# Side-chain substitutions in a nanobody against RsfS

The target is the ribosomal silencing factor RsfS: MRDLAVAALEDAKGQDIQVIDLADRSSFADYMIIVSGTSTRQVKAMSDRLIDNVRAHGIRPLGVEGAREAEWILVDLADVVVHLMLPQTRAFYNLEKLWAAPPASRSLRA

The starting nanobody, numbered sequentially along its chain, is: QVQLQESGGGLVQAGGSLRLSCAASGSISEILVWGWYRQAPGKQRELLASINIDGDTNYADSVKDRFTISRDNAKNTVYLQINSLKPEDTAVYYCNSDIILSSGARRLYWGQGTQVTVSS

Predicted structure:
């Protein structure tokens, strides 16, 4: 799933593709992928191409969110969650920092 | 299902303050990020502030000195304190949130908005 999603985003000319291993930080997904599009039209087009590509491999997305404004589209592929964002929106929410930081508390894992 | 409900809007005189609230209800496992936006008639929606699960905040330059985002995790609620209000702040204010549902599904939700009107 991860490699399939990255390939689709690269083919759609996605910018600054970042793959974050969520391993022991999340029980709901193995990877998060964050990618930028230059416009809301490109963000929407990348989302559509991603969805078409995974469907061609027999996989149905669990959810597609945020398409109305297309500043931030979330595609839930179960083991992989993809965030497609305008660059300023991506910088503003800074999801990379949230998941790149050291674990805030080990007590949540005990 | 999850619902986001904004409250705390209203009519206020210029120079005044309001505290907006947005409460999430439903089958929620975790709320990862909150955002506040506004949209004035005939204008594009503007992203104002965000706060994540670790408490990190960001603000648009246009509001950085006057607006403060905060949250109460026990109540699944985000707040926006809006001070020194100007007639230009008149808009519908919306929250959004990136949420993990109890089912494990990952979703992005929007509230319906609360009207803020600033009179001179």
């Amino acid at each position: 799933m991860r490699d399939l999603a990255v390939a689709a985003l690269e083919d759609a000319k996605g910018q600054d593709i970042q793959v974050i291993d969520l391993a022991d930080r999340s029980s709901f997904a193995d990877y998060m992928i964050i990618v930028s599009g230059t416009s809301t039209r490109q963000v929407k087009a990348m989302s559509d191409r991603l969805i078409d590509n995974v469907r061609a491999h027999g996989i149905r997305p669990l959810g597609v969110e945020g398409a109305r404004e297309a500043e931030w589209i979330l595609v839930d592929l179960a083991d992989v969650v993809v965030h497609l964002m305008l660059p300023q929106t991506r910088a503003f929410y800074n999801l990379e920092k949230l998941w790149a930081a050291p674990p805030a508390s080990r007590s949540l894992r005990a | 299902q999850v619902q986001l409900q904004e409250s705390g809007g209203g009519l206020v005189q210029a120079g005044g303050s309001l505290r907006l609230s947005c409460a999430a209800s439903g089958s929620i496992s975790e709320i990862l990020v909150w955002g506040w936006y506004r949209q004035a008639p005939g204008k594009q929606r503007e992203l104002l502030a965000s706060i994540n699960i670790d408490g990190d905040t960001n603000y648009a330059d246009s509001v950085k000195d006057r607006f403060t985002i905060s949250r109460d995790n026990a109540k699944n609620t985000v707040y926006l304190q809006i001070n020194s209000l100007k007639p230009e702040d008149t808009a519908v204010y919306y929250c959004n949130s990136d949420i993990i549902l109890s089912s494990g599904a990952r979703r992005l939700y929007w509230g319906q908005g609360t009207q803020v009107t600033v009179s001179s």

All structures and binding effects described here are computed predictions, and none has been measured.

1. Carrying Asp54 to Glu and Asp56 to Tyr, both in CDR2, the modeled complex appears far less stable than that of the starting design. Originally Asp54 rests against target Leu98, and Asp56 grazes target Lys97. The variant has no reliable placement on the target, so contacts cannot explain the loss. The starting design remains the current lead.

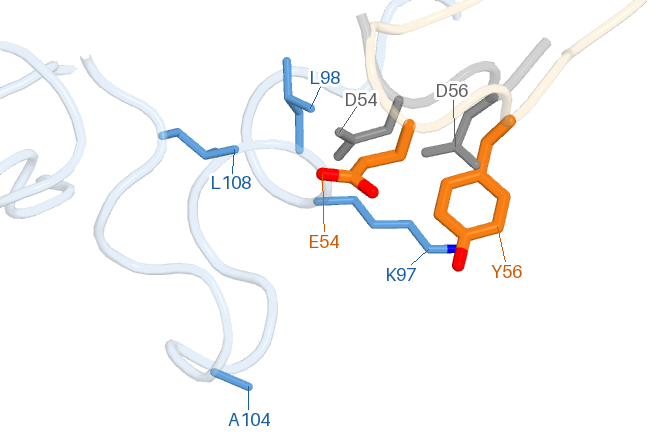
Asp54 to Glu and Asp56 to Tyr near target Lys97 and Leu98, with old side chains gray, new ones orange and target residues blue. The close-ups each come from a single predicted structure, whose polar contacts are dashed; the text goes by what most predictions agree on, which may be fewer bonds.

2. Following Asp54 to Asn, predicted binding is essentially unaltered. The neutral amide leaves target Leu98 to lie against target Arg106 and form a hydrogen bond with it. This exchange of partners brings no evident benefit, and Asp54 is kept.

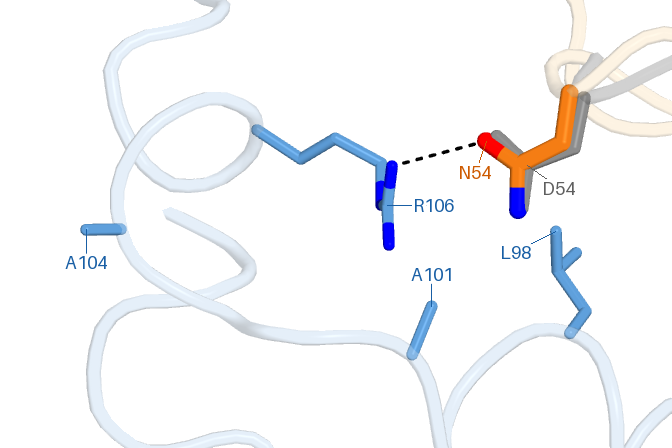
Asp54 to Asn, with target Leu98 and Arg106.

3. When Arg106 to Tyr is modeled in the binder's CDR3, the complex is greatly stabilized. Arginine contacts target Leu74 and Val81, and its backbone hydrogen-bonds to target Asp76. Tyrosine gives up that bond but keeps the nonpolar contacts, reaches target Phe28, Met32 and His83, and hydrogen-bonds to the histidine. Elsewhere, binder Ile53 meets target Arg106, while binder Ser29 leaves target Phe28. An uncharged side chain plausibly suits this largely hydrophobic patch better than arginine does. The variant becomes the current lead.

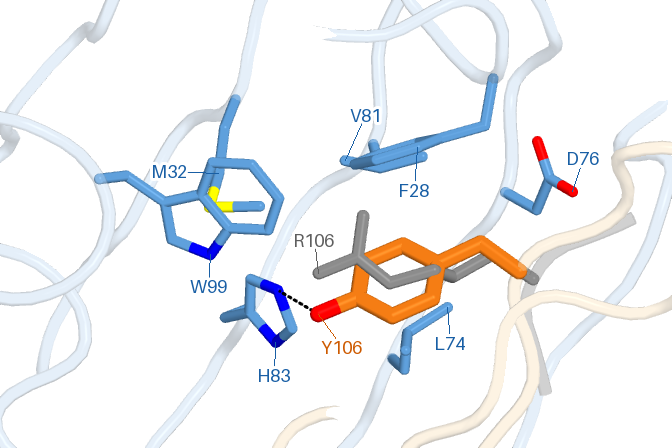
Arg106 to Tyr, with target Phe28, Met32, Leu74, Val81 and His83.

4. With Tyr106 to His and Arg107 to Ala, the predicted association seems to deteriorate. The smaller ring retains target Phe28, Leu74 and Val81 and regains the backbone bond to Asp76, but loses Met32 and His83. Alanine still touches target Glu65, without arginine's salt bridges to target Glu65 and Asp76 or its hydrogen bond to the Leu62 backbone. Either substitution could be responsible, and neither is kept.

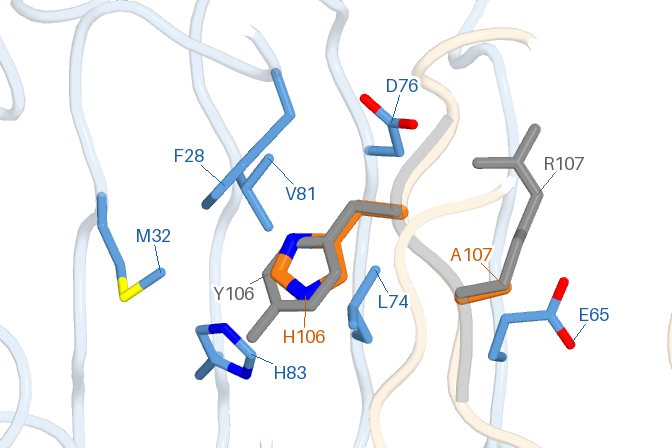
Tyr106 to His and Arg107 to Ala, with target Met32, Glu65, Asp76 and His83.

5. The predicted affinity conferred by Leu32 to Tyr, in CDR1, roughly equals that of the current lead. Both side chains lie against target Trp99, and the aromatic ring finds no further partner. Either shape seems to offer adequate nonpolar surface, and Leu32 stays.

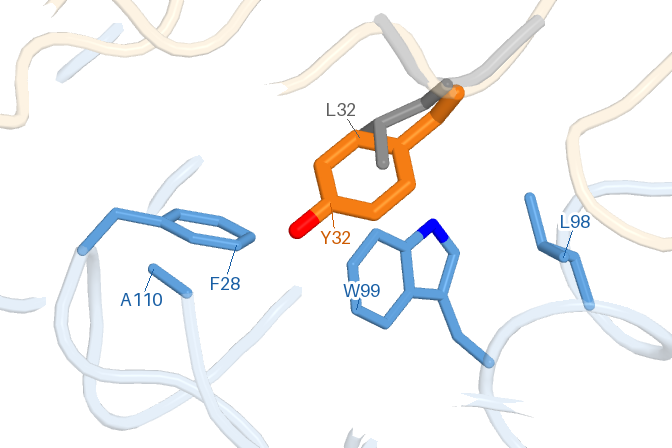
Leu32 to Tyr, with target Phe28 and Trp99.

6. What Val33 to Pro does to predicted binding is weaken it sharply. This CDR1 position keeps its contact with target Tyr93 and adds Leu95. Binder Ser50 and Asn52 gain hydrogen bonds to the target backbone, and binder Leu47 reaches target Thr89, while binder Asn52 and Ile53 lose target Leu98 and Arg106, respectively. These exchanges do not explain so large a loss. Proline may strain the loop, since it restricts the backbone and lacks an amide hydrogen. Val33 is retained.

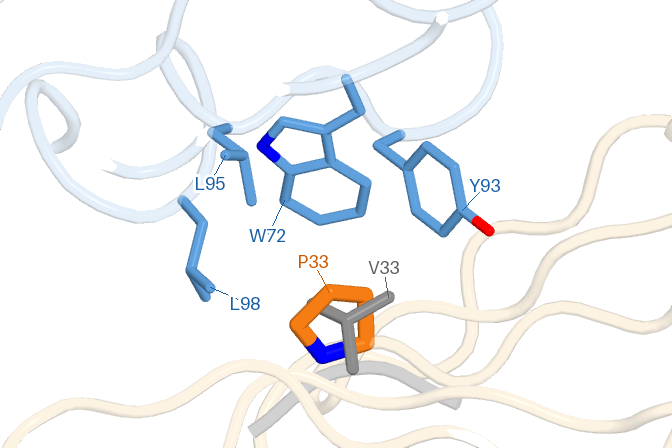
Val33 to Pro, with target Tyr93, Leu95 and Leu98.

7. Carrying Asn58 to Asp in CDR2, the modeled complex appears far less stable than the current lead. Asparagine lies against target Phe92 and hydrogen-bonds to its backbone, whereas aspartate keeps the contact without the bond. A carboxylate cannot donate to a backbone carbonyl as an amide can, which probably contributes to the loss. Binder Asn52 and Ile53 again part from target Leu98 and Arg106. Asn58 stays.

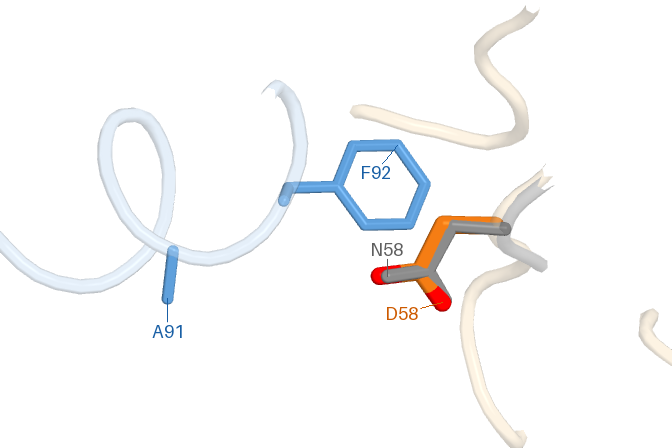
Asn58 to Asp, with target Ala91 and Phe92.

8. Following Arg107 to Asn in CDR3, computed binding is about the same. Asparagine touches target Glu65 but forfeits the salt bridges to target Glu65 and Asp76 and the bond to the Leu62 backbone. Binder Tyr106 also loses target Met32. The ion pairs may yield little net benefit, perhaps because the charges are comparably satisfied by water. The current lead keeps Arg107.

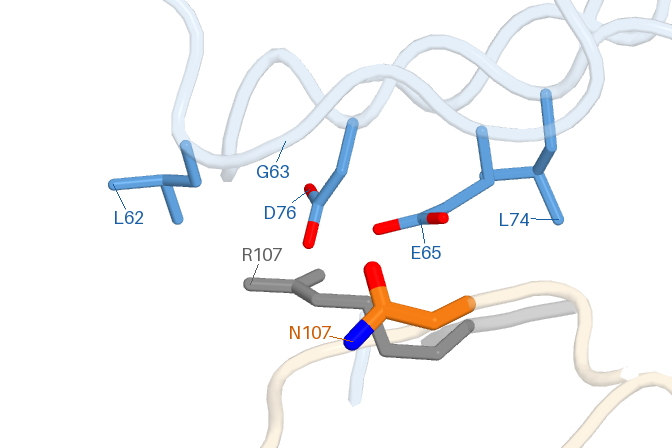
Arg107 to Asn, with target Leu62, Glu65 and Asp76.

9. When Tyr106 to Thr is modeled, the stability of the complex is largely unaffected. Threonine holds target Leu74 and Val81 and restores the backbone bond to Asp76, but loses Phe28, Met32 and His83. Elsewhere, binder Glu30 meets target Leu108, binder Asp56 forms a salt bridge with target Lys97, and binder Ile53 leaves target Arg106. The gains may compensate, or tyrosine's earlier advantage may owe more to removing arginine than to adding a ring. Tyr106 is kept.

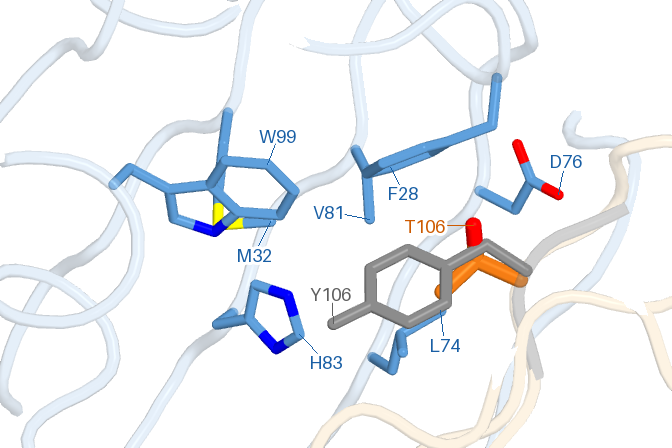
Tyr106 to Thr, with target Phe28, Leu74, Asp76, Val81 and His83.

10. With Gly104 to Phe in CDR3, the predicted association seems to hold. Glycine only skims target Phe28, and phenylalanine makes similarly faint contact with target Ser27 and Phe28. The position apparently lies at the rim, where a ring is tolerated but scarcely buried. The substitution is not carried forward.

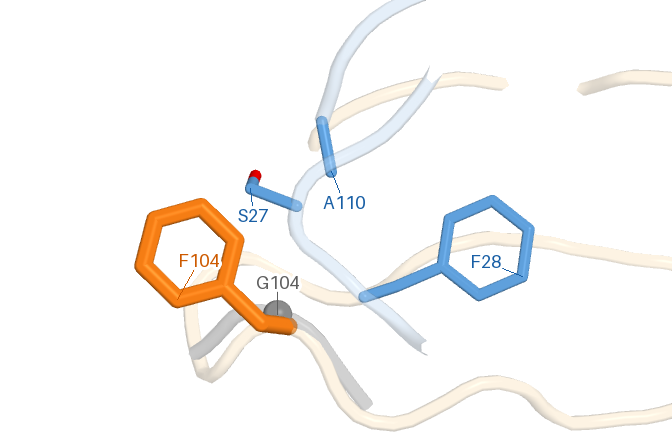
Gly104 to Phe, with target Ser27 and Phe28.

11. The predicted affinity conferred by Asn58 to Asp together with Asn96 to Ser trails that of the current lead. Asp58 again lacks the bond to the target Phe92 backbone, and binder Ile53 loses target Arg106. In CDR3, serine preserves asparagine's hydrogen bond to target Tyr93. The loss is milder than with Asp58 alone, for reasons the contacts leave unclear. Both asparagines stay.

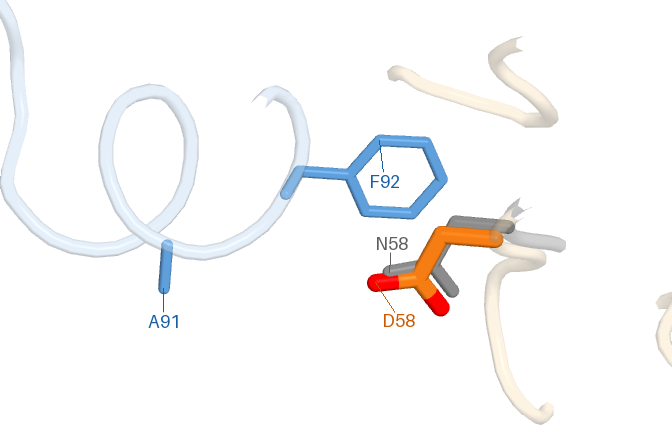
Asn58 to Asp, with target Ala91 and Phe92.

12. What Val33 to Ile and Ile99 to Val do to predicted binding is strengthen it. Ile33 keeps target Tyr93 and extends to target Leu95 and Leu98, while position 99, in CDR3, has no lasting target contact in either form. Binder Leu47 gains target Thr89, and binder Asn52 largely withdraws from target Leu98. Fuller hydrophobic packing by isoleucine is a reasonable explanation, although the substitutions are not tested separately. Both enter the current lead.

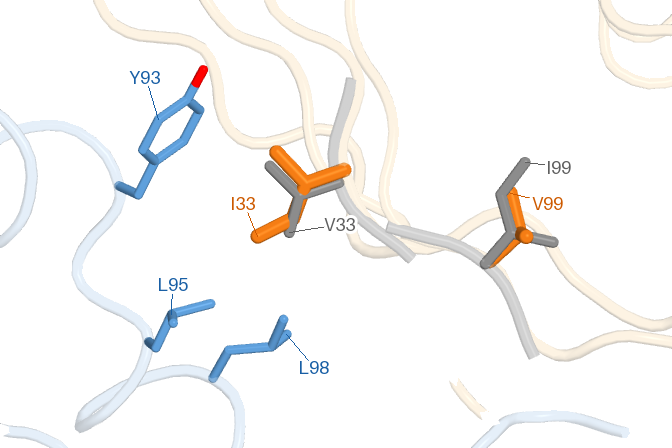
Val33 to Ile and Ile99 to Val, with target Tyr93, Leu95 and Leu98.

13. Carrying Asn52 to Phe in CDR2 and Ile100 to Trp in CDR3, the modeled complex appears far less stable than the current lead. Beforehand, Asn52 brushes target Leu98 and Ile100 sits against target Phe28. The larger rings might crowd the interface, but no dependable bound arrangement emerges to show this. The variant is discarded.

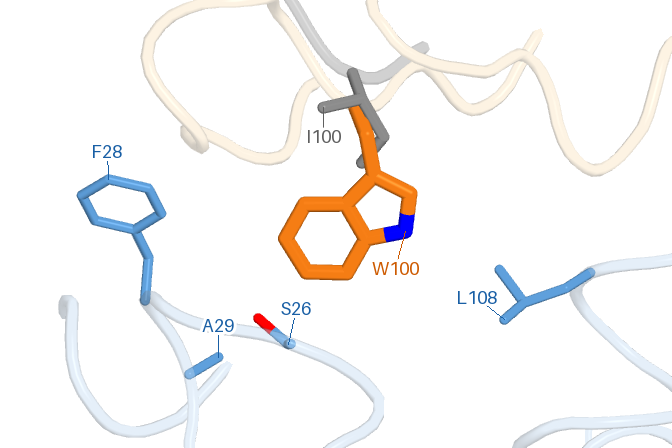
Ile100 to Trp, with target Ser26, Phe28 and Ala29.

14. Following Ile100 to Arg and Arg107 to Tyr, predicted binding is greatly reduced. The first substitution puts a charge where isoleucine meets target Phe28, and the second removes the charge paired with target Glu65 and Asp76. The binder's position is too uncertain to assign new contacts, and neither substitution can be blamed alone. The current lead stands.

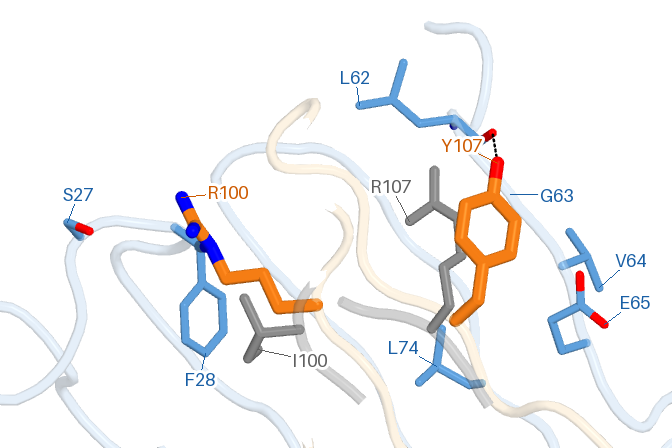
Ile100 to Arg and Arg107 to Tyr, with target Phe28, Leu62 and Glu65.

15. When Gly35 to Phe is modeled in CDR1, the complex is strongly destabilized. Glycine hardly reaches target Tyr93, whereas the ring contacts target Trp72, Tyr93 and Leu95, and the binder shifts. Binder Leu32 moves from target Trp99 to Phe28, and binder Ile33 from target Tyr93 to Trp99. Binder Tyr37 trades its hydrogen bond with target Tyr93 for contact with Phe92. The ring seems to wedge the surfaces out of register, and Gly35 is retained.

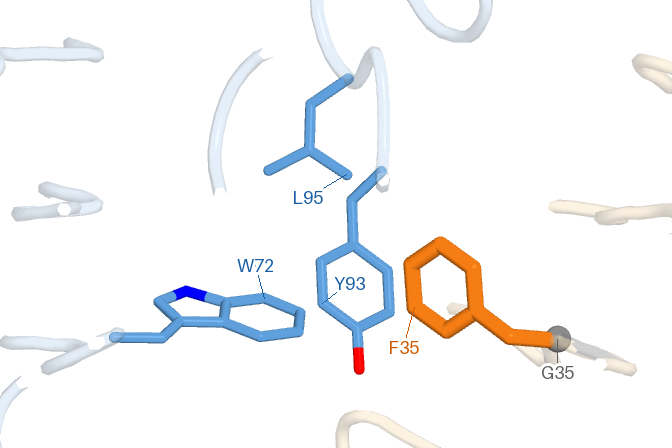
Gly35 to Phe, with target Trp72, Tyr93 and Leu95 and the old binder laid onto the new pose.

16. With Asp54 to Glu alone, the predicted association seems to hold. Aspartate is only marginally in touch with target Leu98 and Arg106, and the longer glutamate settles against that leucine. This tolerance suggests that the first variant's loss involves Tyr56, alone or in combination, although the surrounding design has since changed. Asp54 stays.

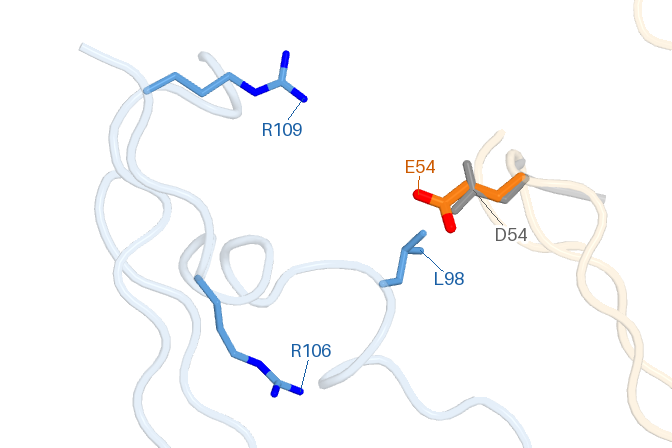
Asp54 to Glu, with target Leu98 and Arg106.

17. The computed affinity conferred by Ile33 to Met and Ser50 to Ala trails that of the current lead. Methionine keeps target Tyr93 and Leu95 but loses Leu98. Alanine, in CDR2, contacts target Phe92 and Tyr93 just as serine does. The flexible, unbranched methionine may fit less snugly, though the missing serine hydroxyl could also matter. Neither substitution is kept.

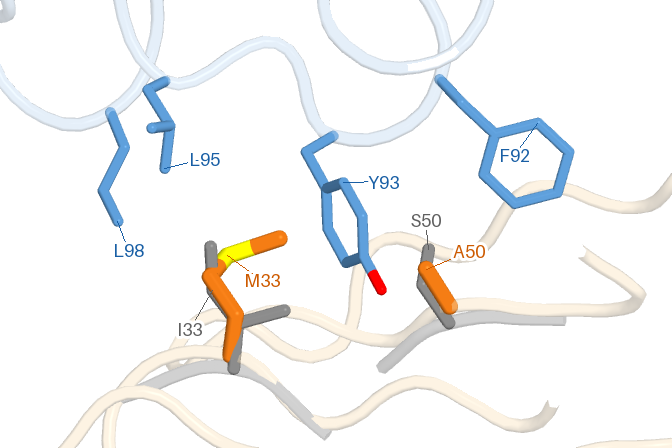
Ile33 to Met and Ser50 to Ala, with target Phe92, Tyr93, Leu95 and Leu98.

18. What Asp98 to Leu, in the binder's CDR3, does to predicted binding is strengthen it. Aspartate lies against target Trp72, and leucine keeps that contact while adding target His83. The backbone of binder Leu108 also gains a hydrogen bond to target Glu65. Leucine probably complements these aromatic strand residues while avoiding the cost of stripping water from a carboxylate. The variant becomes the current lead.

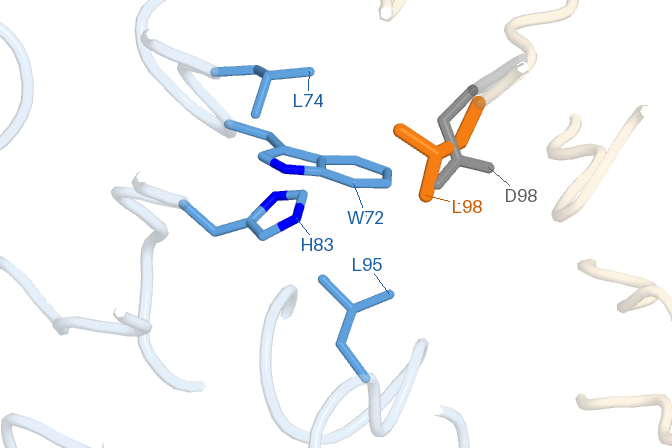
Asp98 to Leu, with target Trp72, Leu74 and His83.

19. Carrying Asn96 to Phe, the modeled complex appears less stable than the current lead. The ring contacts target Trp72 and Tyr93 but cannot reproduce asparagine's hydrogen bond to the tyrosine. Binder Arg45 loses a salt bridge with target Glu71, and the backbone bond from binder Leu108 to target Glu65 gives way to simple contact. The added nonpolar surface apparently fails to repay these polar losses, and Asn96 stays.

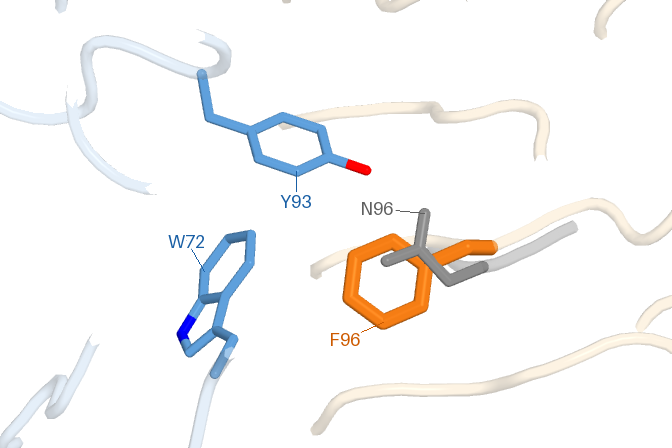
Asn96 to Phe, with target Trp72 and Tyr93.

The best design overall is variant 18, which combines Val33 to Ile, Asp98 to Leu, Ile99 to Val and Arg106 to Tyr. Its interface is modeled with confidence, and it is predicted to bind far better than the starting nanobody.

Its sequence is: QVQLQESGGGLVQAGGSLRLSCAASGSISEILIWGWYRQAPGKQRELLASINIDGDTNYADSVKDRFTISRDNAKNTVYLQINSLKPEDTAVYYCNSLVILSSGAYRLYWGQGTQVTVSS

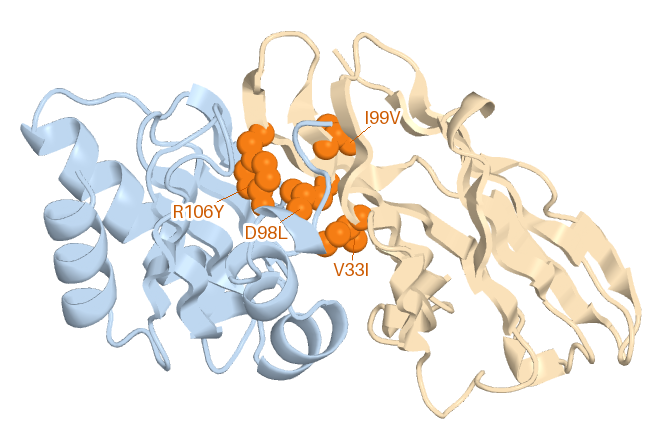
The whole final complex, with the target pale blue, the binder pale orange and side chains that differ from the start as orange spheres.

Against RsfS, the predictions favor uncharged side chains over the strand surface formed by target Met32, Trp72, Leu74, Val81 and His83. Leucine serves at binder position 98, and tyrosine at 106, where threonine does about as well. Nonpolar contacts continue from binder Ile100 to target Phe28 and from binder Leu32 to target Trp99. Isoleucine at binder position 33, tested only alongside Val99, appears to suit target Tyr93 and Leu98.

Around the helical target residues Phe92 and Tyr93, the predictions favor hydrogen bonding and a close fit: an amide donor at binder position 58, a small polar residue at 96, an undisturbed Tyr37 and glycine at 35. They disfavor proline at 33, aspartate at 58 and phenylalanine at 35 or 96, along with the paired substitutions that put tryptophan or arginine at 100. The single substitutions at binder positions 32, 54, 104 and 107 make little predicted difference, even when they add a ring or remove salt bridges.